A phenylalanine on a helix of YgiN, a quinol monooxygenase from Actinomycetes, lies at the heart of the site considered here, where helices, strands and loops form a largely hydrophobic surface. The binder is an 85-residue helical minibinder. All structures and binding effects below come from computation rather than measurement.

Target sequence: MSTADAPFGAILQMTALPGKRDEVLQILTHYARTLEGEPGTTLFAVSLDPNDENLVWIWEEFVNGAAVQAHFQHDFFRALQLELAELLAEPASVRPLAPVVRRVQEVVAESGD

Starting binder: MSEKEKLLKLLDEYAEAASKAKSAEEIYDSAQKILNKFDGDAAEFMLAAELAFALLVVHDKAGKGKLDADKEVEKRRKILDEMEN

Here is the predicted structure of the unmutated complex.
């Protein structure tokens, strides 16, 4: 069932200290740009919880298990975790997922450029 | 060794390393070395990594008097003990 070649996903919940959610969001937004150097990380989506002013939701996916390991070994990830530790009220909650289907629909200009 | 047993052992290793560390950087770097030796599938690896980064946050809050680090380690031990029940 489980294989090292299968796509992998996770949902995270991060609870910021009171008044710190915007700073957590800024750090995560900056971090998201560094993922251009990490092509095996195929999704990184950050959402604010509309009913909890301290809560941030993160959805991420990876092309396979090797991509997961590379993600955790990256210097940008180290920097992210060290910054977050001071801003979070408690450790993040992480729920591993097995991706099956993802559909993203965009209205794009005509192909054929 | 079962998934639960591997993660419980890893938690103890993380907690011991964190107790010896003198900075957040040392906590992270020692936990990363331990994580690099972890043998498991992607889901097991993600949970192993989550434990390491949880302790980074725990030690920051404990150093500020907001948490008891030993209690937070024990809380996680109890959660892991319940995984296969």
């Amino acid at each position: 069932m489980s294989t090292a070649d299968a796509p992998f996903g996770a949902i995270l919940q991060m609870t910021a200290l009171p008044g710190k959610r915007d700073e957590v969001l800024q750090i995560l937004t900056h971090y998201a740009r560094t993922l251009e150097g990490e092509p095996g990380t195929t999704l990184f989506a950050v959402s604010l919880d509309p009913n909890d002013e301290n809560l941030v939701w993160i959805w991420e996916e990876f092309v396979n298990g090797a991509a997961v390991q590379a993600h955790f070994q990256h210097d940008f990830f180290r920097a992210l975790q060290l910054e977050l530790a001071e801003l979070l009220a408690e450790p993040a909650s992480v729920r591993p997922l097995a991706p099956v289907v993802r559909r993203v629909q965009e209205v794009v200009a005509e192909s054929g450029d | 060794m079962s998934e639960k047993e591997k993660l419980l052992k890893l938690l103890d290793e993380y907690a011991e390393a964190a107790s010896k560390a003198k900075s957040a950087e040392e906590i992270y770097d020692s936990a990363q070395k331990i994580l690099n030796k972890f043998d498991g599938d992607a889901a097991e690896f993600m949970l192993a990594a989550e434990l390491a980064f949880a302790l980074l946050v725990v030690h920051d809050k404990a150093g500020k008097g907001k948490l008891d680090a030993d209690k937070e380690v024990e809380k996680r031990r109890k959660i892991l003990d319940e995984m296969e029940n």

The binder lays helix 3 across the site, from the target's Phe8 past Phe72 to Pro91, while helix 2 meets the target's Arg78 and Gln81. Each variant is built on the template, the best design so far, and compared with it.

The first variant is A24P+A42P+M46I+E50Y. Binder Ala24 grazes the target's Leu82, Ala42 rests on its Phe8, Met46 on its Phe8, Phe72 and Val94, and Glu50 only on its Val94. Predicted affinity rises, and this becomes the template. Tyr50 reaches the target's Leu12, Phe72, Phe77 and Val94 and hydrogen-bonds to its Glu60. Pro42 adds the target's Gly65 and Val68, and Ile46 lies against its Phe62, Val68 and Phe72. Tyrosine plausibly suits a greasy pocket containing one carboxylate, although the four changes share the credit.

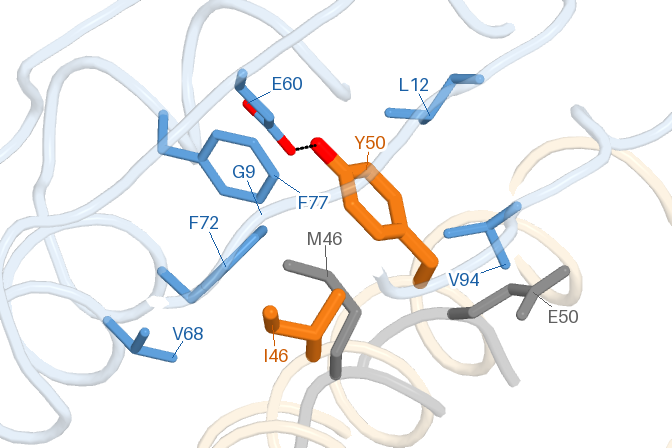
M46I and E50Y, with old side chains gray, new ones orange and target residues blue, including Leu12, Glu60, Val68, Phe72, Phe77 and Val94. Throughout, dashed lines are the polar contacts of just the one model drawn; the description keeps to bonds found in a majority of the models.

In G40L+A43K+R76Q, the binder's loop residue Gly40 has no steady partner, Ala43 brushes the target's Phe8 and Pro96, and Arg76 in helix 4 leans on its Pro91. The variant is a better predicted binder, and all three changes carry forward. Lys43 settles against target Pro96, probably through its aliphatic stem, Gln76 keeps target Pro91, and Leu40 stays clear of the interface. These small differences do not fully explain the gain.

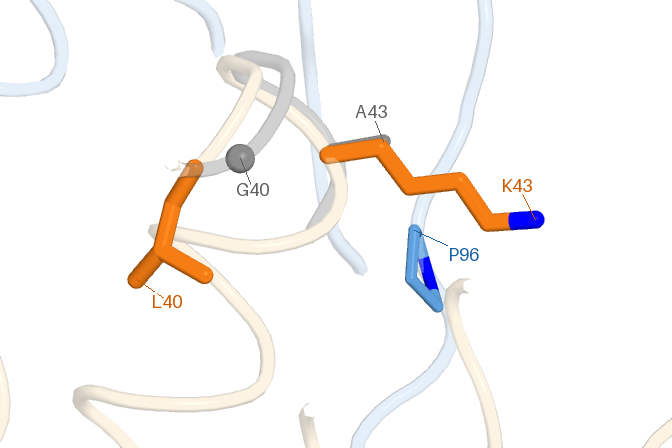
A43K and G40L, with target Pro96.

P24A+Y50Q+V57M alters binder Pro24, at the fringe of target Leu82, the pocket-filling Tyr50, and Val57, which sits among target Ala85, Leu88, Glu90 and Pro91. Predicted affinity falls sharply. Ala24 and Met57 keep their predecessors' partners, but Gln50 has only target Val94 and a hydrogen bond to the backbone of target Ala92. Vacating the pocket is the likeliest cost.

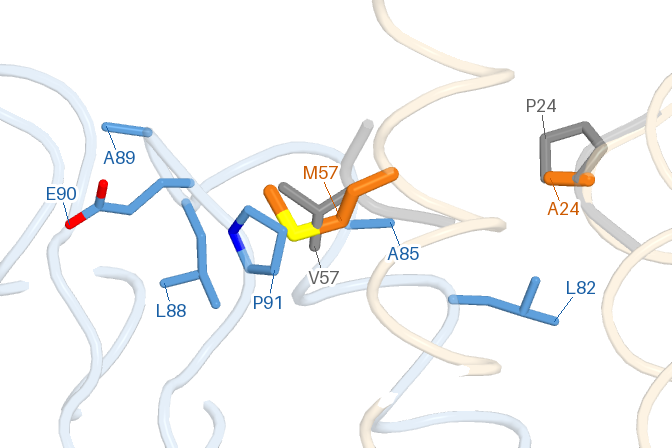
V57M and P24A, with target Leu82, Ala85, Leu88, Glu90 and Pro91.

Next comes K43W+L56Y+Q76M, where binder Lys43 touches target Pro96, Leu56 touches target Gln81 and Leu82, and Gln76 touches target Pro91. This is a much poorer predicted binder. Trp43 spreads over the target's Phe8, Pro96, Leu97 and Ala98, Tyr56 adds its Ala85, and Met76 almost lets go of its Pro91. The contacts offer no clear cause, but covering more surface is evidently no guarantee of improvement.

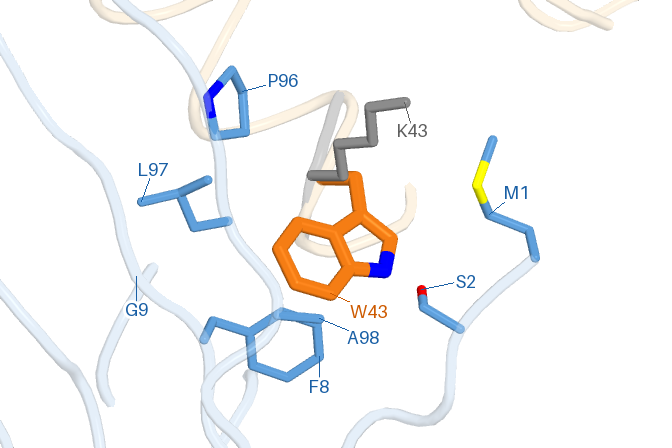
K43W, with target Phe8, Pro96, Leu97 and Ala98.

Y28Q+Q32F+F53Q removes two aromatic rings and introduces another. Binder Tyr28 lies against the target's Arg78 and Gln81, Gln32 skims its Phe72 and Gln73, and Phe53 covers its Gln81, Leu84, Ala85 and Leu88. Predicted affinity is about level, so the template stays. Gln28 hydrogen-bonds to the backbone of target Arg78, Phe32 leans on that arginine, and Gln53 hydrogen-bonds to target Gln81. New polar bonds on this partly polar helix may offset the lost packing.

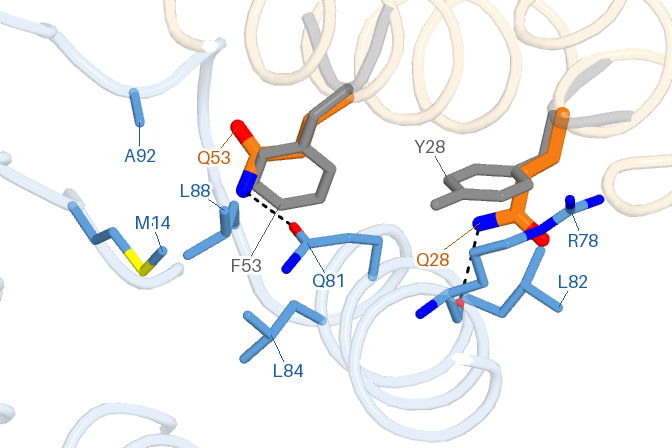
F53Q and Y28Q, with target Arg78, Gln81, Leu82, Leu84 and Leu88.

P42Q+F45S+Y50L+A54V falls entirely within helix 3. Binder Pro42 meets the target's Phe8 and Gly65, Phe45 spans its Val68, Gln69, Phe72 and Gln73, Tyr50 occupies the pocket, and Ala54 touches its Pro91. A far poorer predicted binder results. Gln42 bonds to the backbone of target Thr3 and Ala6, and Val54 keeps target Pro91, but Ser45 scarcely reaches the target and Leu50 retains only its Val94. Losing two central rings probably outweighs the peripheral hydrogen bonds.

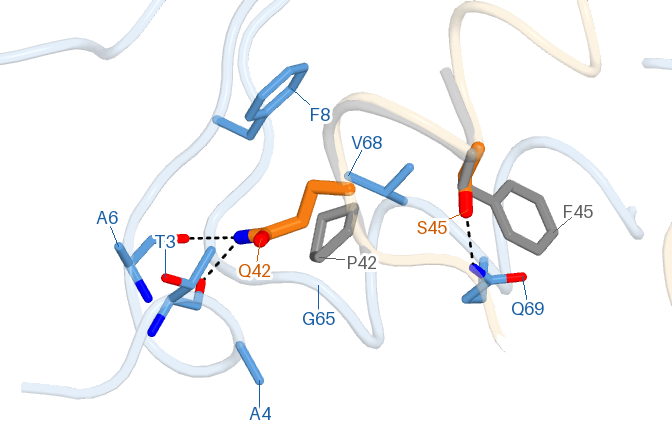
P42Q and F45S, with target Thr3, Ala6, Phe8, Gly65, Val68 and Gln69.

With P24V+Y50V+D60I+K64N, binder Pro24 and Tyr50 are replaced along with Asp60, which sits close to the like charge of target Glu86, and Lys64, which grazes the same glutamate. Predicted affinity falls. Ile60 removes the repulsion and lies against target Ala85 and Glu86, while Val24 and Asn64 stay marginal. Val50 reaches only target Val94, so any electrostatic relief seems too small to pay for the emptied pocket.

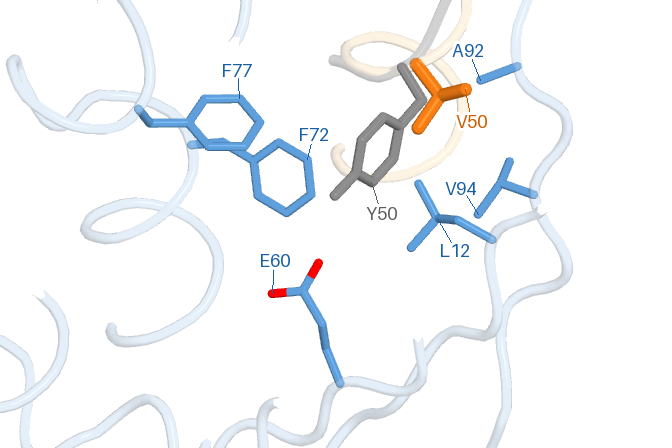
Y50V, with target Leu12, Glu60, Phe72, Phe77 and Val94.

F45V+I46K+D60Q changes binder Phe45 and Ile46, which both cover target Val68 and Phe72, and Asp60 beside target Glu86. Predicted affinity falls steeply, and the model cannot place the binder reliably, so the new contacts are unknown. Shrinking one hydrophobic side chain and charging its neighbor would be expected to disrupt this nonpolar patch.

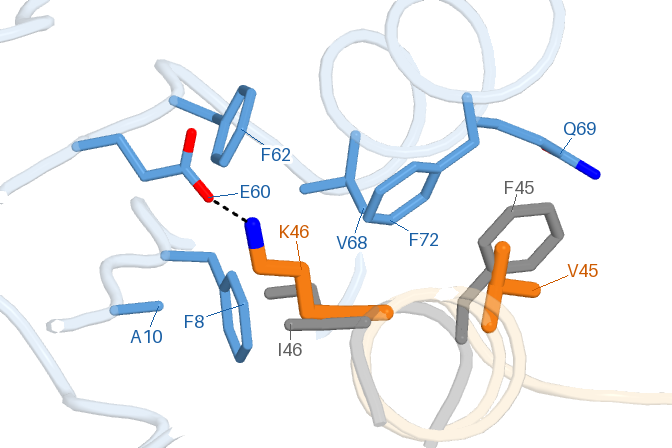
I46K and F45V, with target Phe8, Phe62, Val68, Gln69 and Phe72.

P42S+V57A+D60I+K61W involves both ends of the contact helix. Binder Pro42 rests on target Phe8 and Gly65, Val57 sits by target Leu88 and Pro91, Asp60 faces target Glu86, and Lys61 hydrogen-bonds to the backbone of target Glu86 and Leu88. The variant is a far poorer predicted binder, again without a trustworthy pose. Alanine offers less packing and tryptophan lacks lysine's flexible amine, so the loosening of this end is a possible cause.

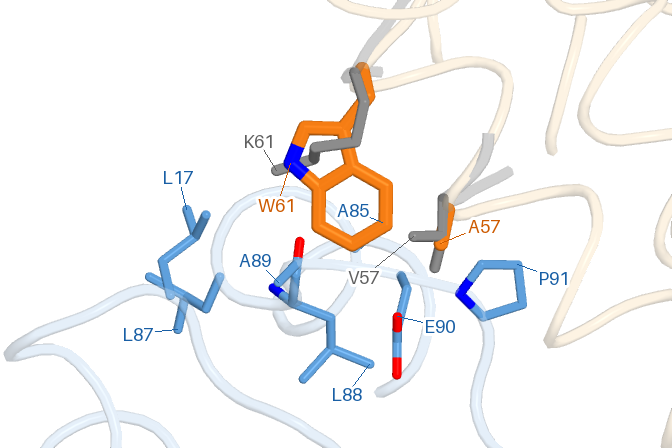
K61W and V57A, laid onto the template's pose, with target Ala85, Leu88, Ala89, Glu90 and Pro91.

In Y28F+Y50D+V57F, binder Tyr28 starts against target Arg78 and Gln81, Tyr50 in the pocket, and Val57 against target Ala85, Leu88, Glu90 and Pro91. There is a large fall in predicted affinity. Phe28 keeps only target Arg78, Phe57 trades target Ala85 for Ala89, and Asp50 touches only target Val94. A short acid looks ill suited to a hydrophobic pocket that already holds a glutamate.

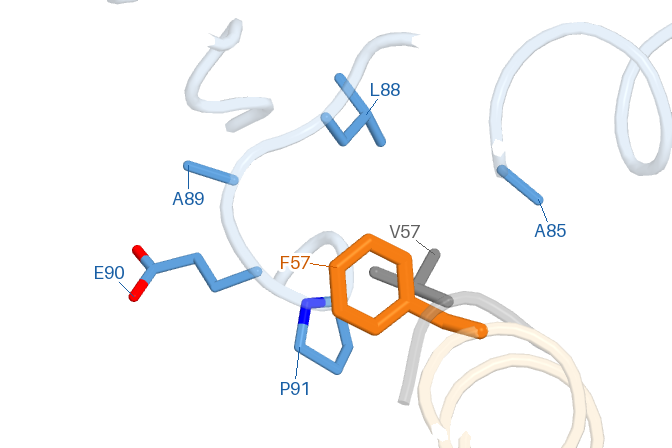
V57F, with target Ala85, Leu88, Ala89, Glu90 and Pro91.

Y28W+D39L+L56D replaces binder Tyr28, beside target Arg78 and Gln81, the loop residue Asp39, which brushes target Met1, and Leu56, on target Gln81 and Leu82. The result is a much poorer predicted binder. Trp28 meets target Phe77 and Arg78, Leu39 finds no steady partner, and Asp56 touches only target Ala85. Exchanging a leucine-to-leucine contact for a charge near nonpolar surface may account for much of the loss.

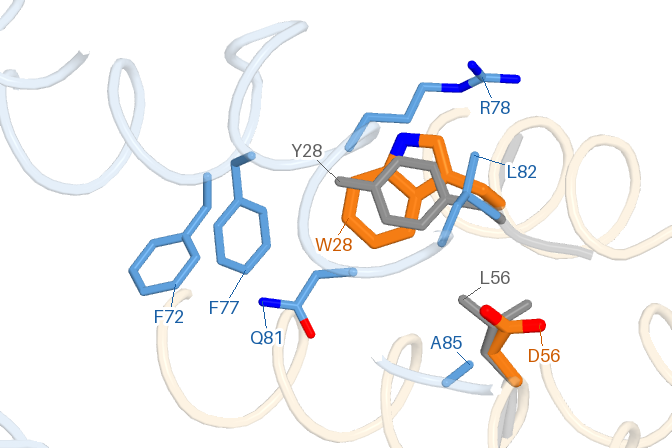
Y28W and L56D, with target Phe77, Arg78, Gln81, Leu82 and Ala85.

Q32M+V58I+E82A works at the margins, where binder Gln32 skims target Phe72 and Gln73, Val58 touches target Pro91, and Glu82 in helix 4 has no steady target contact. Predicted affinity rises, making this the new template. Met32 and Ile58 keep the same partners, Ala82 remains outside the interface, and binder Glu25 now meets target Leu82. Isoleucine may fit the proline ring more snugly, but the contacts leave the gain largely unexplained.

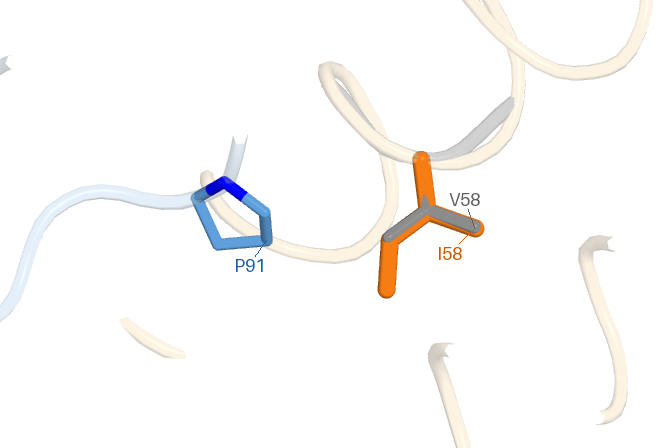
V58I, with target Pro91.

P24V+P42R+A49M+D60W puts larger side chains at binder Pro24 near target Leu82, Pro42 on target Phe8 and Gly65, Ala49 on target Phe72, and Asp60 by target Glu86. Predicted affinity falls a long way. Arg42 bonds to the backbone of target Thr3 and Ala6, Met49 adds target Phe77, and Val24 and Trp60 gain no partners. Binder Asn36 and Phe45 both lose target Gln73, suggesting that the added bulk shifts the binder.

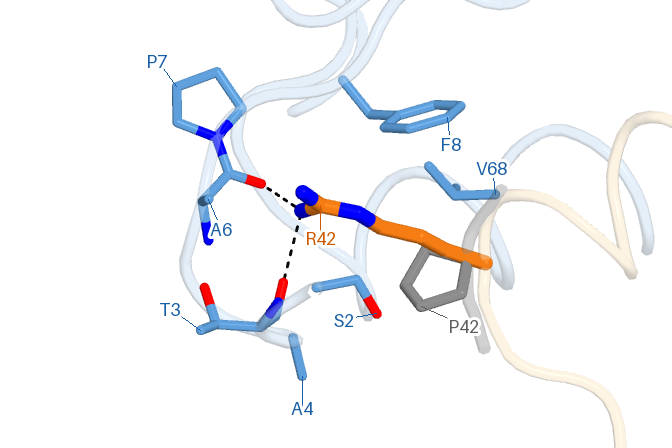
P42R, with target Thr3, Ala6, Pro7 and Phe8.

In P24I+Y50L+D60S+K61I, binder Pro24 grazes target Leu82, Tyr50 fills the pocket, Asp60 adjoins target Glu86, and Lys61 bonds to the backbone of target Glu86 and Leu88. This makes a far poorer predicted binder. Ile24 engages target Leu82, and Ser60 bonds to the backbone of target Ala85. Leu50 keeps target Leu12, Phe72 and Val94 but loses Phe77 and Glu60, while Ile61 merely touches target Ala89. Nonpolar contact apparently does not replace the hydrogen bonds of Tyr50 and Lys61.

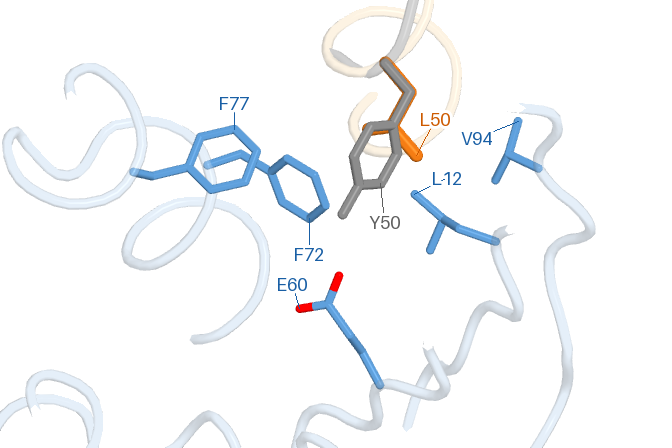
Y50L, with target Leu12, Glu60, Phe72, Phe77 and Val94.

M32R+Y50S+I58V changes binder Met32, at the edge of target Phe72 and Gln73, Tyr50 in the pocket, and Ile58 on target Pro91. Predicted affinity falls. Arg32 gains hydrogen bonds to the backbone of target Phe72 and Gln73, and Val58 keeps target Pro91. Ser50 touches only target Val94, its hydroxyl presumably too close to the binder's backbone to reach target Glu60.

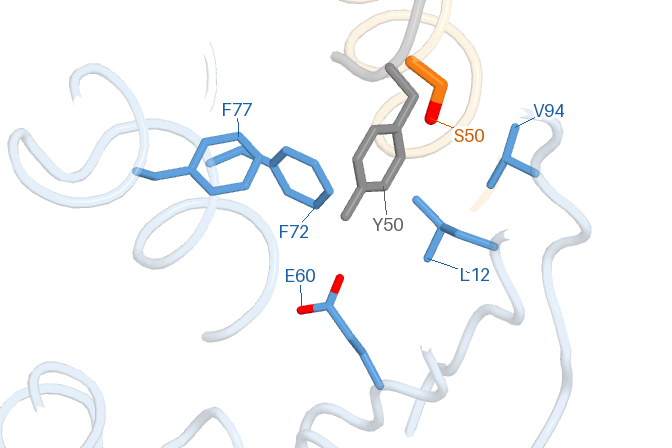
Y50S, with target Leu12, Glu60, Phe72, Phe77 and Val94.

For F53I+V57F+E72L, binder Phe53 initially covers target Gln81, Leu84, Ala85 and Leu88, Val57 sits between target Ala85 and Pro91, and Glu72 in helix 4 has no steady partner. The variant is a poorer predicted binder. Ile53 meets only target Phe77 and Gln81, Phe57 gains no partners, and Leu72 just brushes target Pro91. Isoleucine may fall short because it offers neither phenylalanine's reach nor the hydrogen bond glutamine makes here.

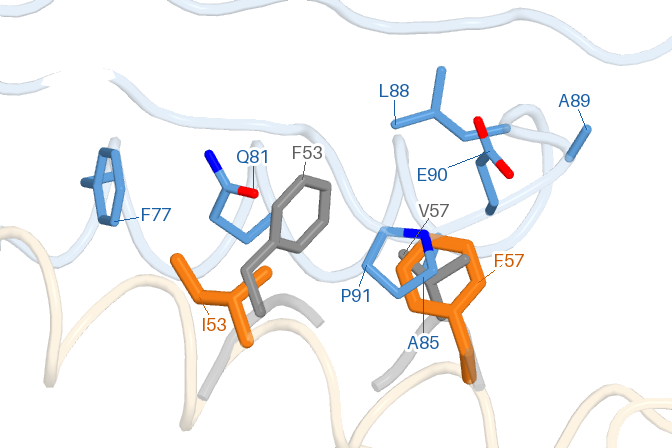
V57F and F53I, with target Phe77, Gln81, Ala85, Leu88, Glu90 and Pro91.

P24F+D29A+K61F alters binder Pro24 near target Leu82, Asp29, which forms a salt bridge with target Arg78, and Lys61, bonded to the backbone of target Glu86 and Leu88. Predicted affinity falls heavily. Phe24 lies against target Gln81 and Leu82, Phe61 against target Leu88 and Ala89, and binder Lys64 pairs with target Glu86, but Ala29 has no steady contact. The two lost polar anchors probably matter more than these additions.

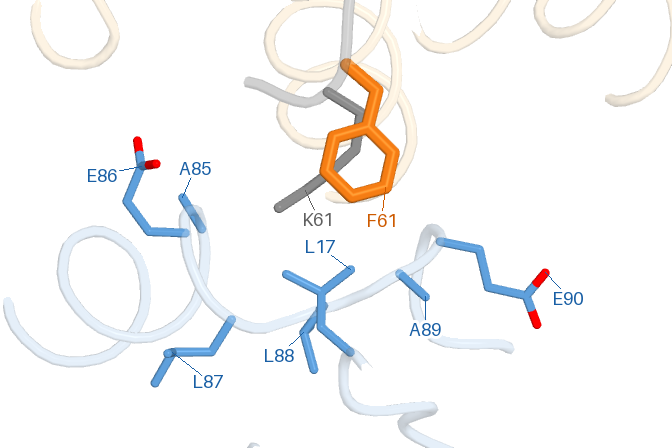
K61F, with target Ala85, Glu86, Leu88 and Ala89.

The best design overall carries A24P+Q32M+G40L+A42P+A43K+M46I+E50Y+V58I+R76Q+E82A. It is a far better predicted binder than the start, and its interface is modelled with confidence.

Final binder: MSEKEKLLKLLDEYAEAASKAKSPEEIYDSAMKILNKFDLDPKEFILAAYLAFALLVIHDKAGKGKLDADKEVEKQRKILDAMEN

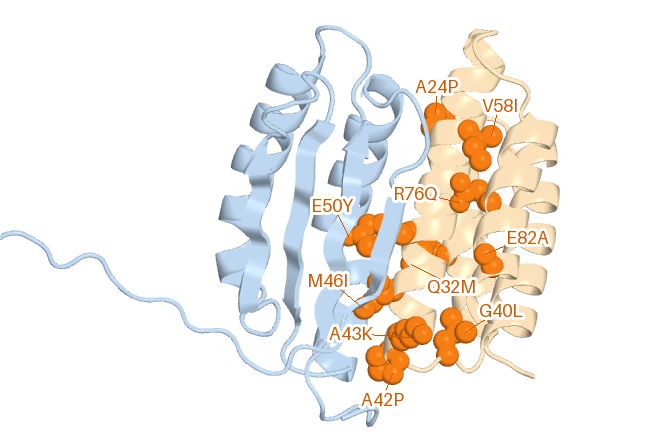
The final complex, with the target pale blue, the binder pale orange and side chains that differ from the start as orange spheres.

The predictions favor a hydrophobic helix 3 with a few precise polar anchors, though no change is tested alone. The clearest preference is tyrosine at binder position 50, with its ring among the target's Leu12, Phe72, Phe77 and Val94 and its hydroxyl on the target's Glu60. Every variant that replaces it is a poorer predicted binder. Binder Phe45 and Ile46 supply nonpolar cover for target Val68 and Phe72, Leu56 does so for target Leu82, and Val57 and Ile58 for target Pro91, while compact Pro42 and Ala49 fit close to the surface. At the edges, the favored designs keep binder Asp29 paired with target Arg78 and Lys61 bonded to the backbone of target Glu86 and Leu88. Binder positions 28 and 53 appear more tolerant, accepting glutamines alongside Q32F.

The predictions argue against shrinking the central aromatics at binder positions 45 and 50, placing charge at 46, 50 or 56, and adding bulk merely to touch more of the target. Even removing the like-charge pairing of binder Asp60 with target Glu86 brings no predicted gain in the combinations tried.